# A nanobody interface with an acyl carrier protein

Target, acyl carrier protein from a Puniceicoccaceae bacterium: MMTLEKFIDNFESTVDGIEPGSLSGQDVFRSLKQWDSLAVLMFIDMVDAEYDVRLSSREMKDAETLGELHALIVSKQQAG

Starting nanobody: QVQLQESGGGLVQPGGSLRLSCAASGRTENILALSWFRQAPGKEREFVATALLRGGSTFYADSVQGRFTVSRDNAKNTVYLQMNSLKPEDTAVYYCAISALLGPRSLEIYWGQGTQVTVSS

The nanobody's CDR3 loop lies against the target's first helix and the loop around Gly25, while CDR1, CDR2 and part of the framework meet the target from Asp62 to Ala79. Numbering runs sequentially along each chain, without an antibody scheme.

None of these binders has been made or assayed, so every structure and binding effect is a prediction. Each variant is built on, and compared with, the current lead, initially the starting nanobody.

## The CDR loops and the acidic surfaces

Q: Binder Leu32 rests on target Gly67. Binder Arg105 forms salt bridges with target Asp9 and Glu12, packs against Glu5 and Ile8, and hydrogen-bonds to the backbones of Glu5 and Leu23. What follows from mutating leucine 32 to asparagine and arginine 105 to tyrosine?

A: The variant is predicted to bind far worse, with no reliable docked position. Tyrosine lacks the charge for those salt bridges, though either mutation could be responsible.

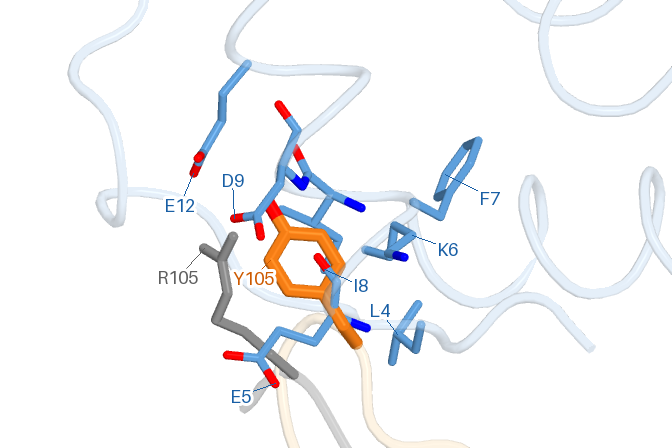
Arginine 105 to tyrosine, overlaid on the earlier pose near target Glu5, Asp9 and Glu12, with the old side chain gray, the new one orange and target residues blue. Here and below, any dashes link polar atoms that lie close in one sampled model; the text counts only contacts that most of the models share.

Q: Binder Ser57 touches and hydrogen-bonds to target Asp62. How does serine 57 to lysine fare alongside arginine 105 to threonine?

A: Predicted binding is much worse, and the placement is uncertain. Lysine might complement target Asp62, but short, neutral threonine probably cannot replace the arginine's network.

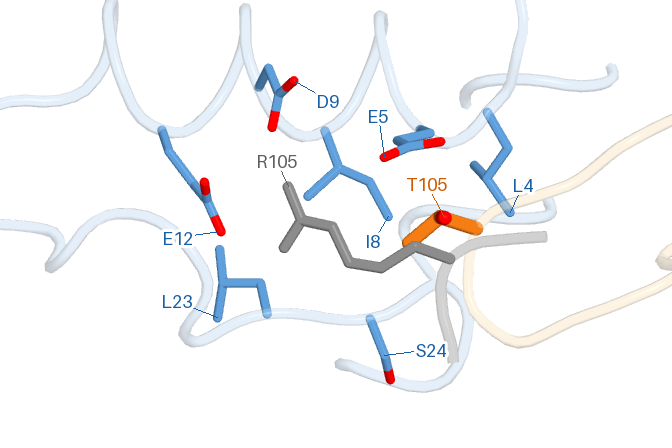
Arginine 105 to threonine, with target Ile8, Asp9 and Glu12.

Q: Binder Arg54 forms a salt bridge with target Glu64 and touches Thr65 and Glu68. Both it and binder Gly55 make backbone hydrogen bonds with target Glu68. What about arginine 54 to glutamate with glycine 55 to serine?

A: The pair is predicted to bind about as well, so the lead stays. The salt bridge goes, but both backbone bonds survive, and binder Ser55 adds a hydrogen bond to target Glu68. New contacts with target Arg58 and His70 may also offset the loss.

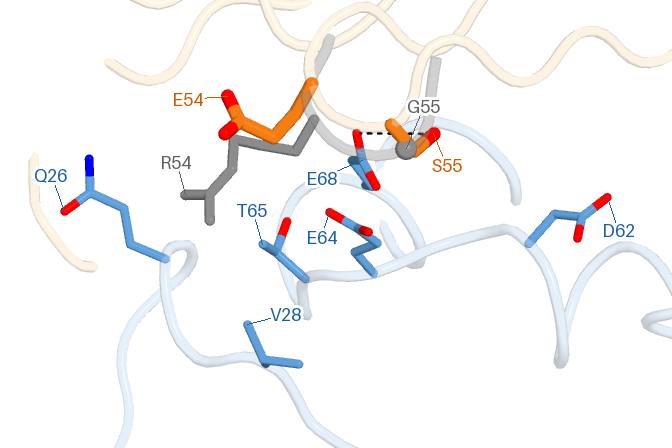
Arginine 54 to glutamate and glycine 55 to serine, near target Glu64 and Glu68.

Q: What happens when leucine 32 to methionine, beside target Gly67, accompanies arginine 105 to threonine, beside target Asp9 and Glu12?

A: This variant is expected to bind far worse and finds no convincing pose. Threonine 105 has now fared poorly with different partners, which casts suspicion on losing the arginine.

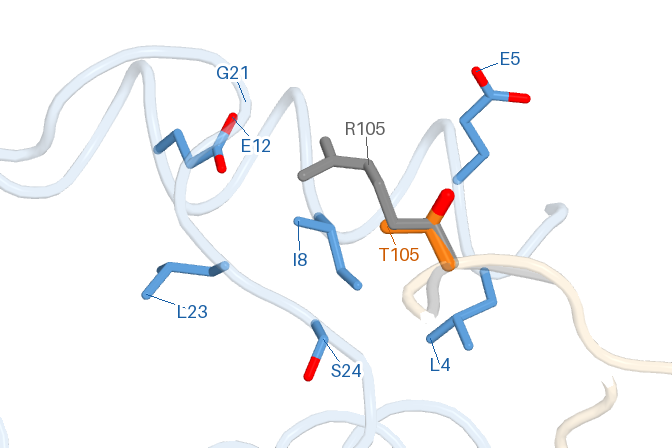
Arginine 105 to threonine, with target Glu5, Glu12 and Leu23.

Q: Arginine 54 to serine and arginine 105 to phenylalanine replace the binder's partners for target Glu64 and for Asp9 and Glu12, respectively. What is the effect?

A: The prediction is for much worse binding, without a dependable complex. A phenyl ring could cover target Ile8 but offers the carboxylates nothing. The serine's share is unknown.

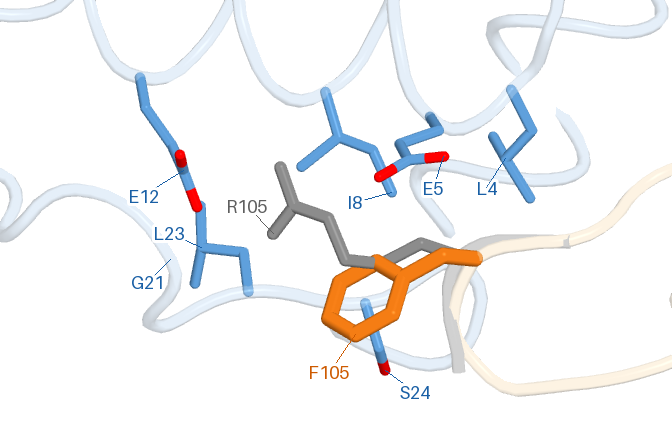
Arginine 105 to phenylalanine, near target Ile8 and Glu12.

Q: Arginine 54 to leucine with glycine 55 to arginine moves a positive charge along the binder turn that contacts target Glu64 and Glu68. How does the lead respond?

A: It is predicted to bind far worse, and its position becomes uncertain. Glycine allows backbone angles that larger residues resist, so the turn may be strained in this arrangement.

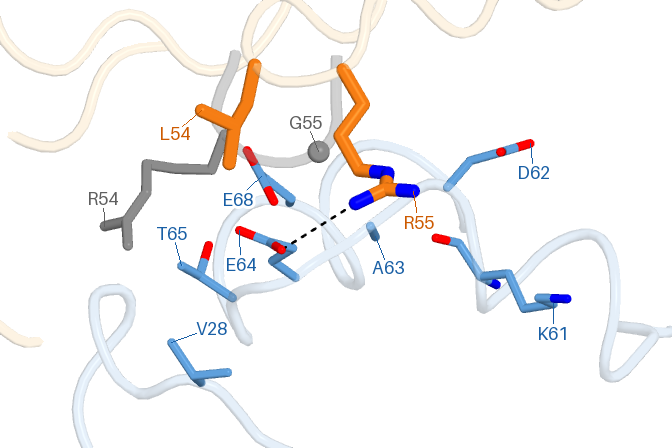
Arginine 54 to leucine and glycine 55 to arginine, near target Asp62, Glu64 and Glu68.

Q: Binder Ser57 hydrogen-bonds to target Asp62, while binder Ser106 only grazes target Leu4. What comes of serine 57 to glutamate plus serine 106 to alanine?

A: Modelled binding is far worse, with no trustworthy pose. Repulsion between the glutamate and target Asp62 is plausible, although the alanine is not cleared.

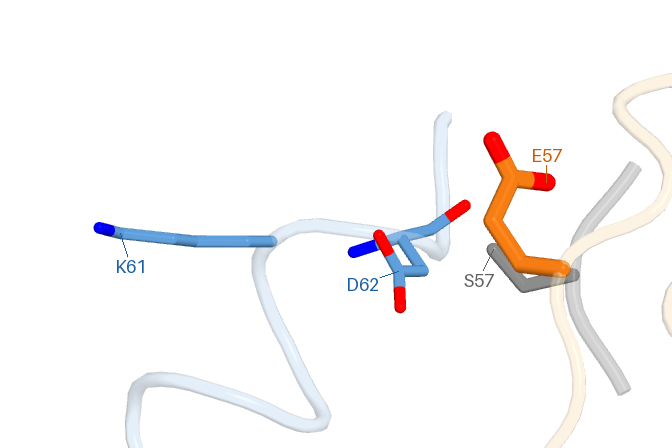
Serine 57 to glutamate, beside target Lys61 and Asp62.

## Around target Gly67, Gln26 and Leu4

Q: Binder Leu32 packs against target Gly67. What does leucine 32 to glycine do alone?

A: It is predicted to bind worse, and the docking is unreliable. Removing the side chain probably leaves a gap and loosens CDR1.

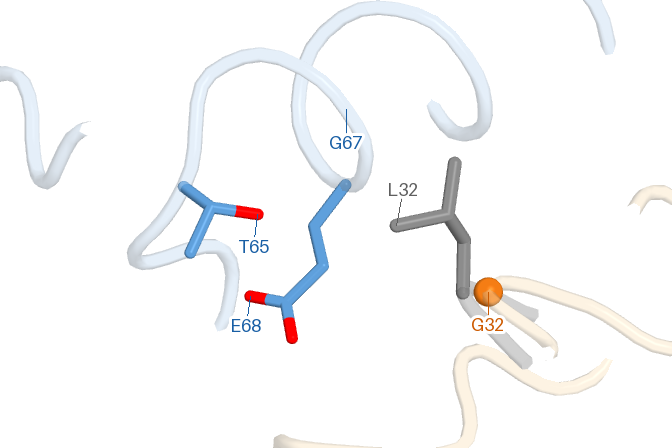
Leucine 32 to glycine, near target Thr65, Gly67 and Glu68.

Q: Binder Leu101 lies against target Gly25 and Gln26. How does leucine 101 to arginine compare?

A: Far worse binding is predicted, with no settled placement. This spot may need compact nonpolar packing more than a long, charged side chain.

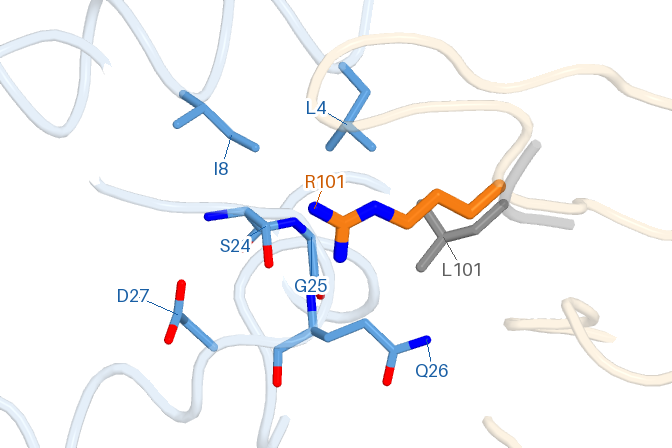
Leucine 101 to arginine, overlaid on the earlier pose near target Gly25 and Gln26.

Q: Beside target Gly67, what is the effect of leucine 32 to asparagine by itself?

A: Predicted binding is essentially unchanged, and the lead is retained. Asparagine still packs against target Gly67 and hydrogen-bonds to the backbones of Gly67 and Glu68, apparently a fair exchange for leucine. This points to tyrosine 105 as the trouble in the first variant.

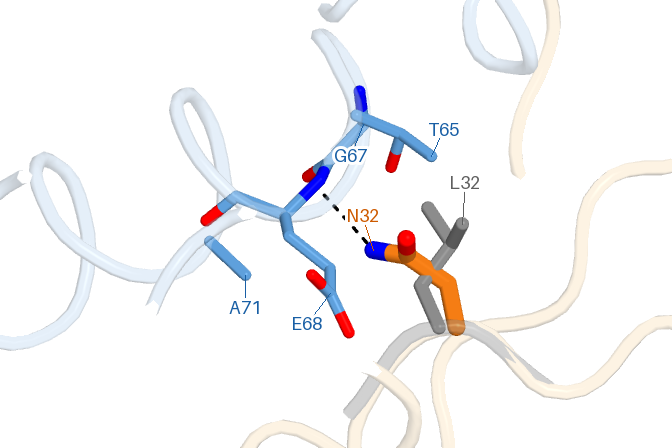
Leucine 32 to asparagine, with target Gly67 and Glu68.

Q: Binder Ser106 brushes target Leu4, and binder Leu107 packs against it. What results from serine 106 to threonine and leucine 107 to glutamate?

A: The variant is predicted to bind far better and becomes the current lead. Binder Glu107 keeps the Leu4 contact and adds a hydrogen bond to target His70, while binder Thr106 remains peripheral. Glutamate's carbon stem and polar tip seem to suit these neighbors, but the mutations are not separated, and CDR2 contacts also shift.

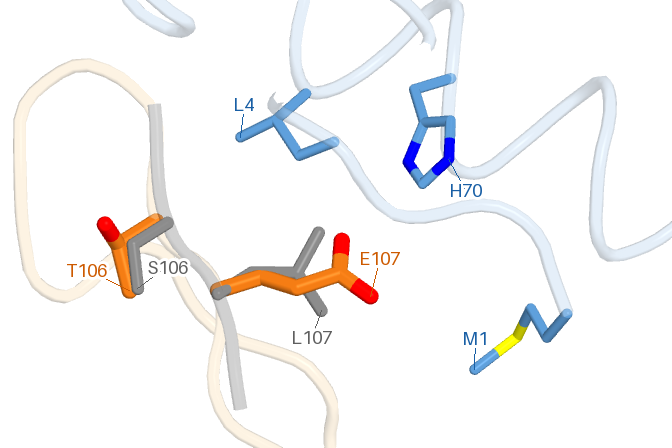
Serine 106 to threonine and leucine 107 to glutamate, near target Leu4 and His70.

## The last helix and its neighboring loops

Q: In this lead, binder Ser57 hydrogen-bonds to target Asp62, and binder Phe59 packs against target Ser75 and Lys76. What about serine 57 to aspartate with phenylalanine 59 to leucine?

A: The pair is expected to bind worse. Leucine keeps the ring's partners, while aspartate bonds to the backbone of target Asp62 but brings like charges together. Repulsion would fit the glutamate result at 57, though the smaller leucine may contribute.

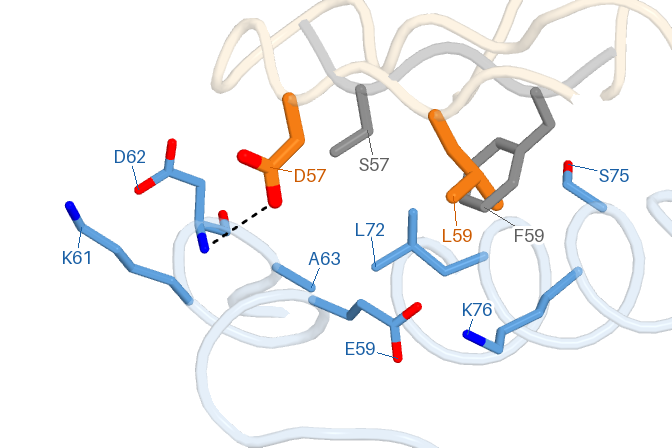
Serine 57 to aspartate and phenylalanine 59 to leucine, with target Asp62, Ser75 and Lys76.

Q: Binder Ala33 makes only glancing contact with target Ala71. What does alanine 33 to tyrosine bring?

A: It brings much worse predicted binding. The ring packs against target Ala71, but binder Leu32 loses target Glu68, and binder Leu52 loses target Ala71 and Leu72. Despite some gains elsewhere, the bulk seems to displace its neighbors.

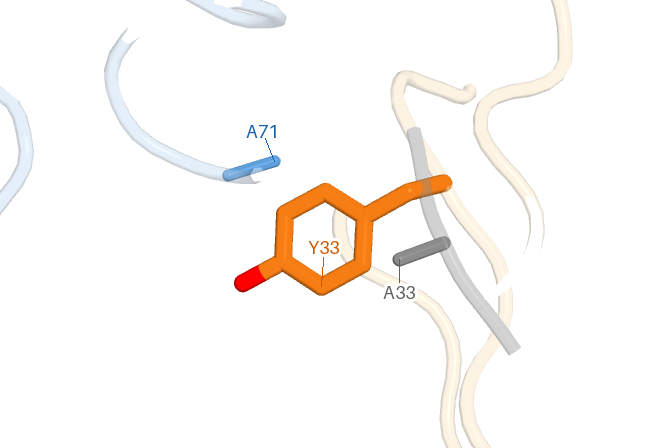
Alanine 33 to tyrosine, beside target Ala71.

Q: Binder Arg105 still pairs with target Asp9 and Glu12. How does arginine 105 to aspartate fare alone?

A: The design is predicted to bind far worse and has no credible pose. Aspartate would bring negative charge to an acidic patch. Together with the neutral replacements, this suggests that the site needs arginine's charge and reach.

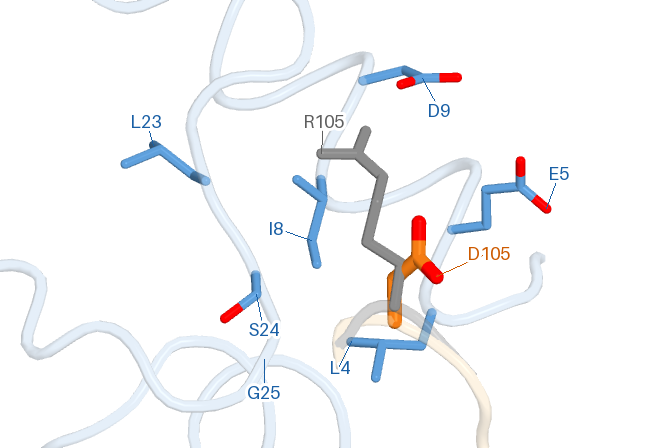
Arginine 105 to aspartate, near target Glu5, Ile8 and Asp9.

Q: Binder Ser99 has no consistent contact with the target. What follows from serine 99 to phenylalanine?

A: This variant is predicted to bind better and takes over as lead. The ring packs against target Ala71 and Val74, probably covering underused nonpolar surface. The pose shifts too: target Ser75 gains a hydrogen bond from binder Ser35 and packing from binder Phe37 and Phe47, while some other contacts lapse.

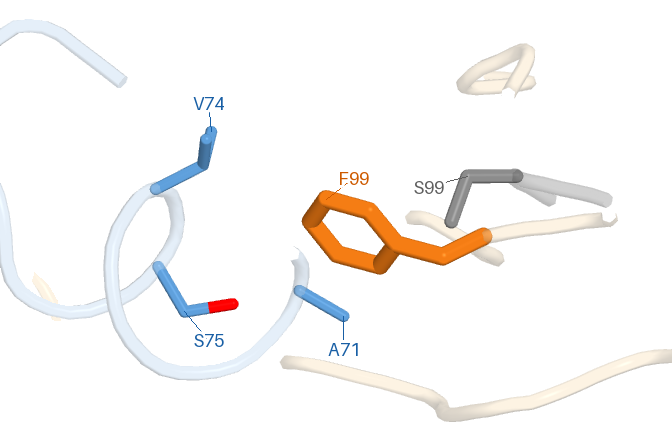
Serine 99 to phenylalanine, with target Ala71, Val74 and Ser75.

Q: Binder Arg54 now has just its salt bridge to target Glu64, and binder Gly55 has no lasting contact. What do arginine 54 to leucine and glycine 55 to arginine do here?

A: Predicted binding is better, and both mutations join the lead. Binder Leu54 packs against target Glu64 and makes a backbone hydrogen bond with Glu68. Binder Arg55 takes over the Glu64 salt bridge, despite lying near the like-charged target Arg30. The same pair fared far worse in the starting nanobody, so the intervening mutations and shifted pose may have made room for it.

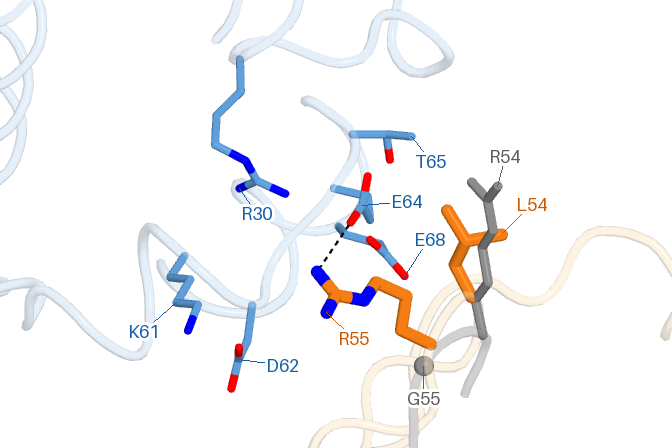
Arginine 54 to leucine and glycine 55 to arginine, near target Arg30, Glu64 and Glu68.

Q: Binder Ser35 hydrogen-bonds to target Ser75, and binder Phe59 now rests on target Arg58, Glu59, Asp62 and Leu72. What is the effect of serine 35 to arginine with phenylalanine 59 to aspartate?

A: The model predicts far worse binding and cannot place the nanobody reliably. Arginine may crowd target Ser75, while aspartate gives up the ring's packing and faces acidic neighbors. Either could suffice.

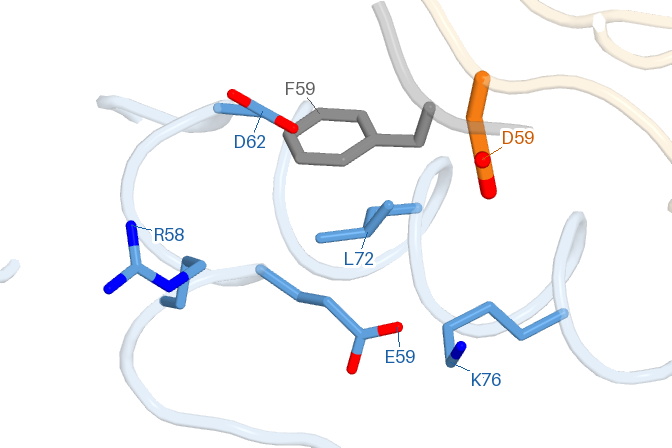
Phenylalanine 59 to aspartate, near target Arg58, Glu59, Asp62 and Leu72.

Q: At the same hydrogen bond to target Ser75, how does serine 35 to asparagine compare?

A: It is predicted to bind much worse. The bond persists, but binder Glu44 loses target Ala79 and binder Phe47 loses target Lys76. Space may be tight, though these contacts do not fully explain so large a drop.

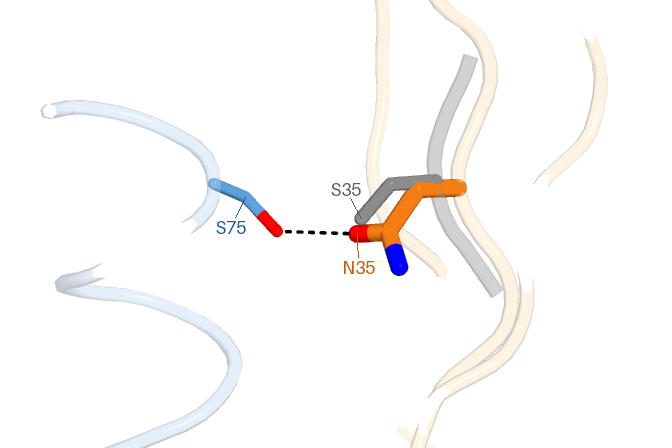
Serine 35 to asparagine, beside target Ser75.

Q: Binder Leu52 packs against target Ala63 and Glu68, and binder Arg55 pairs with target Glu64. What comes of leucine 52 to tyrosine with arginine 55 to leucine?

A: Binding is expected to be far worse. Tyrosine adds contact with target Asp62, and leucine touches Glu64 without a salt bridge. Binder Ser35 also loses its bond to target Ser75. The missing charge, the added bulk or both could be responsible.

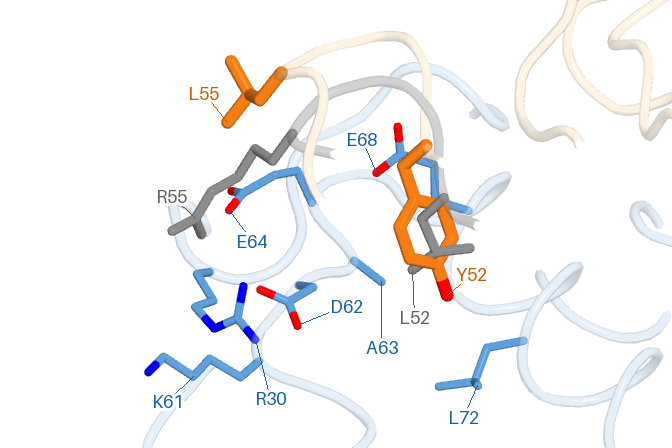
Leucine 52 to tyrosine and arginine 55 to leucine, with target Asp62, Ala63, Glu64 and Glu68.

## What the target asks of a binder

The best design carries arginine 54 to leucine, glycine 55 to arginine, serine 99 to phenylalanine, serine 106 to threonine and leucine 107 to glutamate. It is predicted to bind far better than the start, with a confidently modelled interface.

Final nanobody: QVQLQESGGGLVQPGGSLRLSCAASGRTENILALSWFRQAPGKEREFVATALLLRGSTFYADSVQGRFTVSRDNAKNTVYLQMNSLKPEDTAVYYCAIFALLGPRTEEIYWGQGTQVTVSS

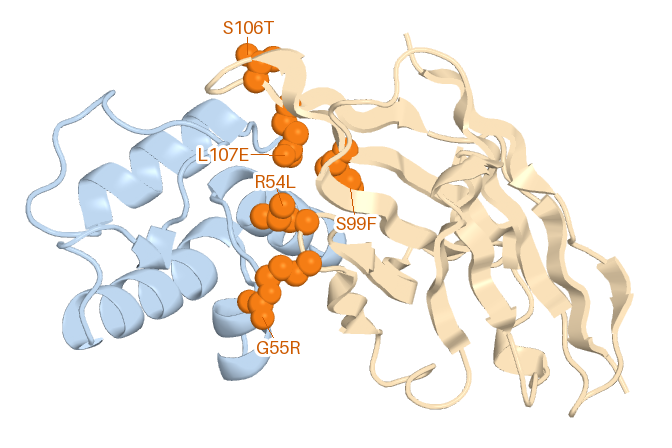
The final complex, with the target pale blue, the binder pale orange and the mutated side chains as orange spheres.

In CDR3, the predictions favor arginine at binder position 105 facing target Asp9 and Glu12; every variant that replaces it fares far worse. They also favor leucine at 101 against target Gly25 and Gln26, phenylalanine at 99 over target Ala71 and Val74, and glutamate at 107 between target Leu4 and His70, tested only with threonine 106.

In CDR2, the favored arrangement puts binder Leu54 and Arg55 against target Glu64, but only in the later background. It keeps binder Leu52 on target Ala63 and binder Phe59 on target Leu72. In CDR1, position 32 accepts leucine or asparagine against target Gly67, while small residues suit 33 and 35, with serine at 35 bonding to target Ser75.

The predictions argue against acidic side chains facing target Asp9, Glu12 or Asp62, glycine at binder position 32, arginine at 101, and extra bulk at 33 or 35. An added contact appears most useful when its neighbors can keep a good fit.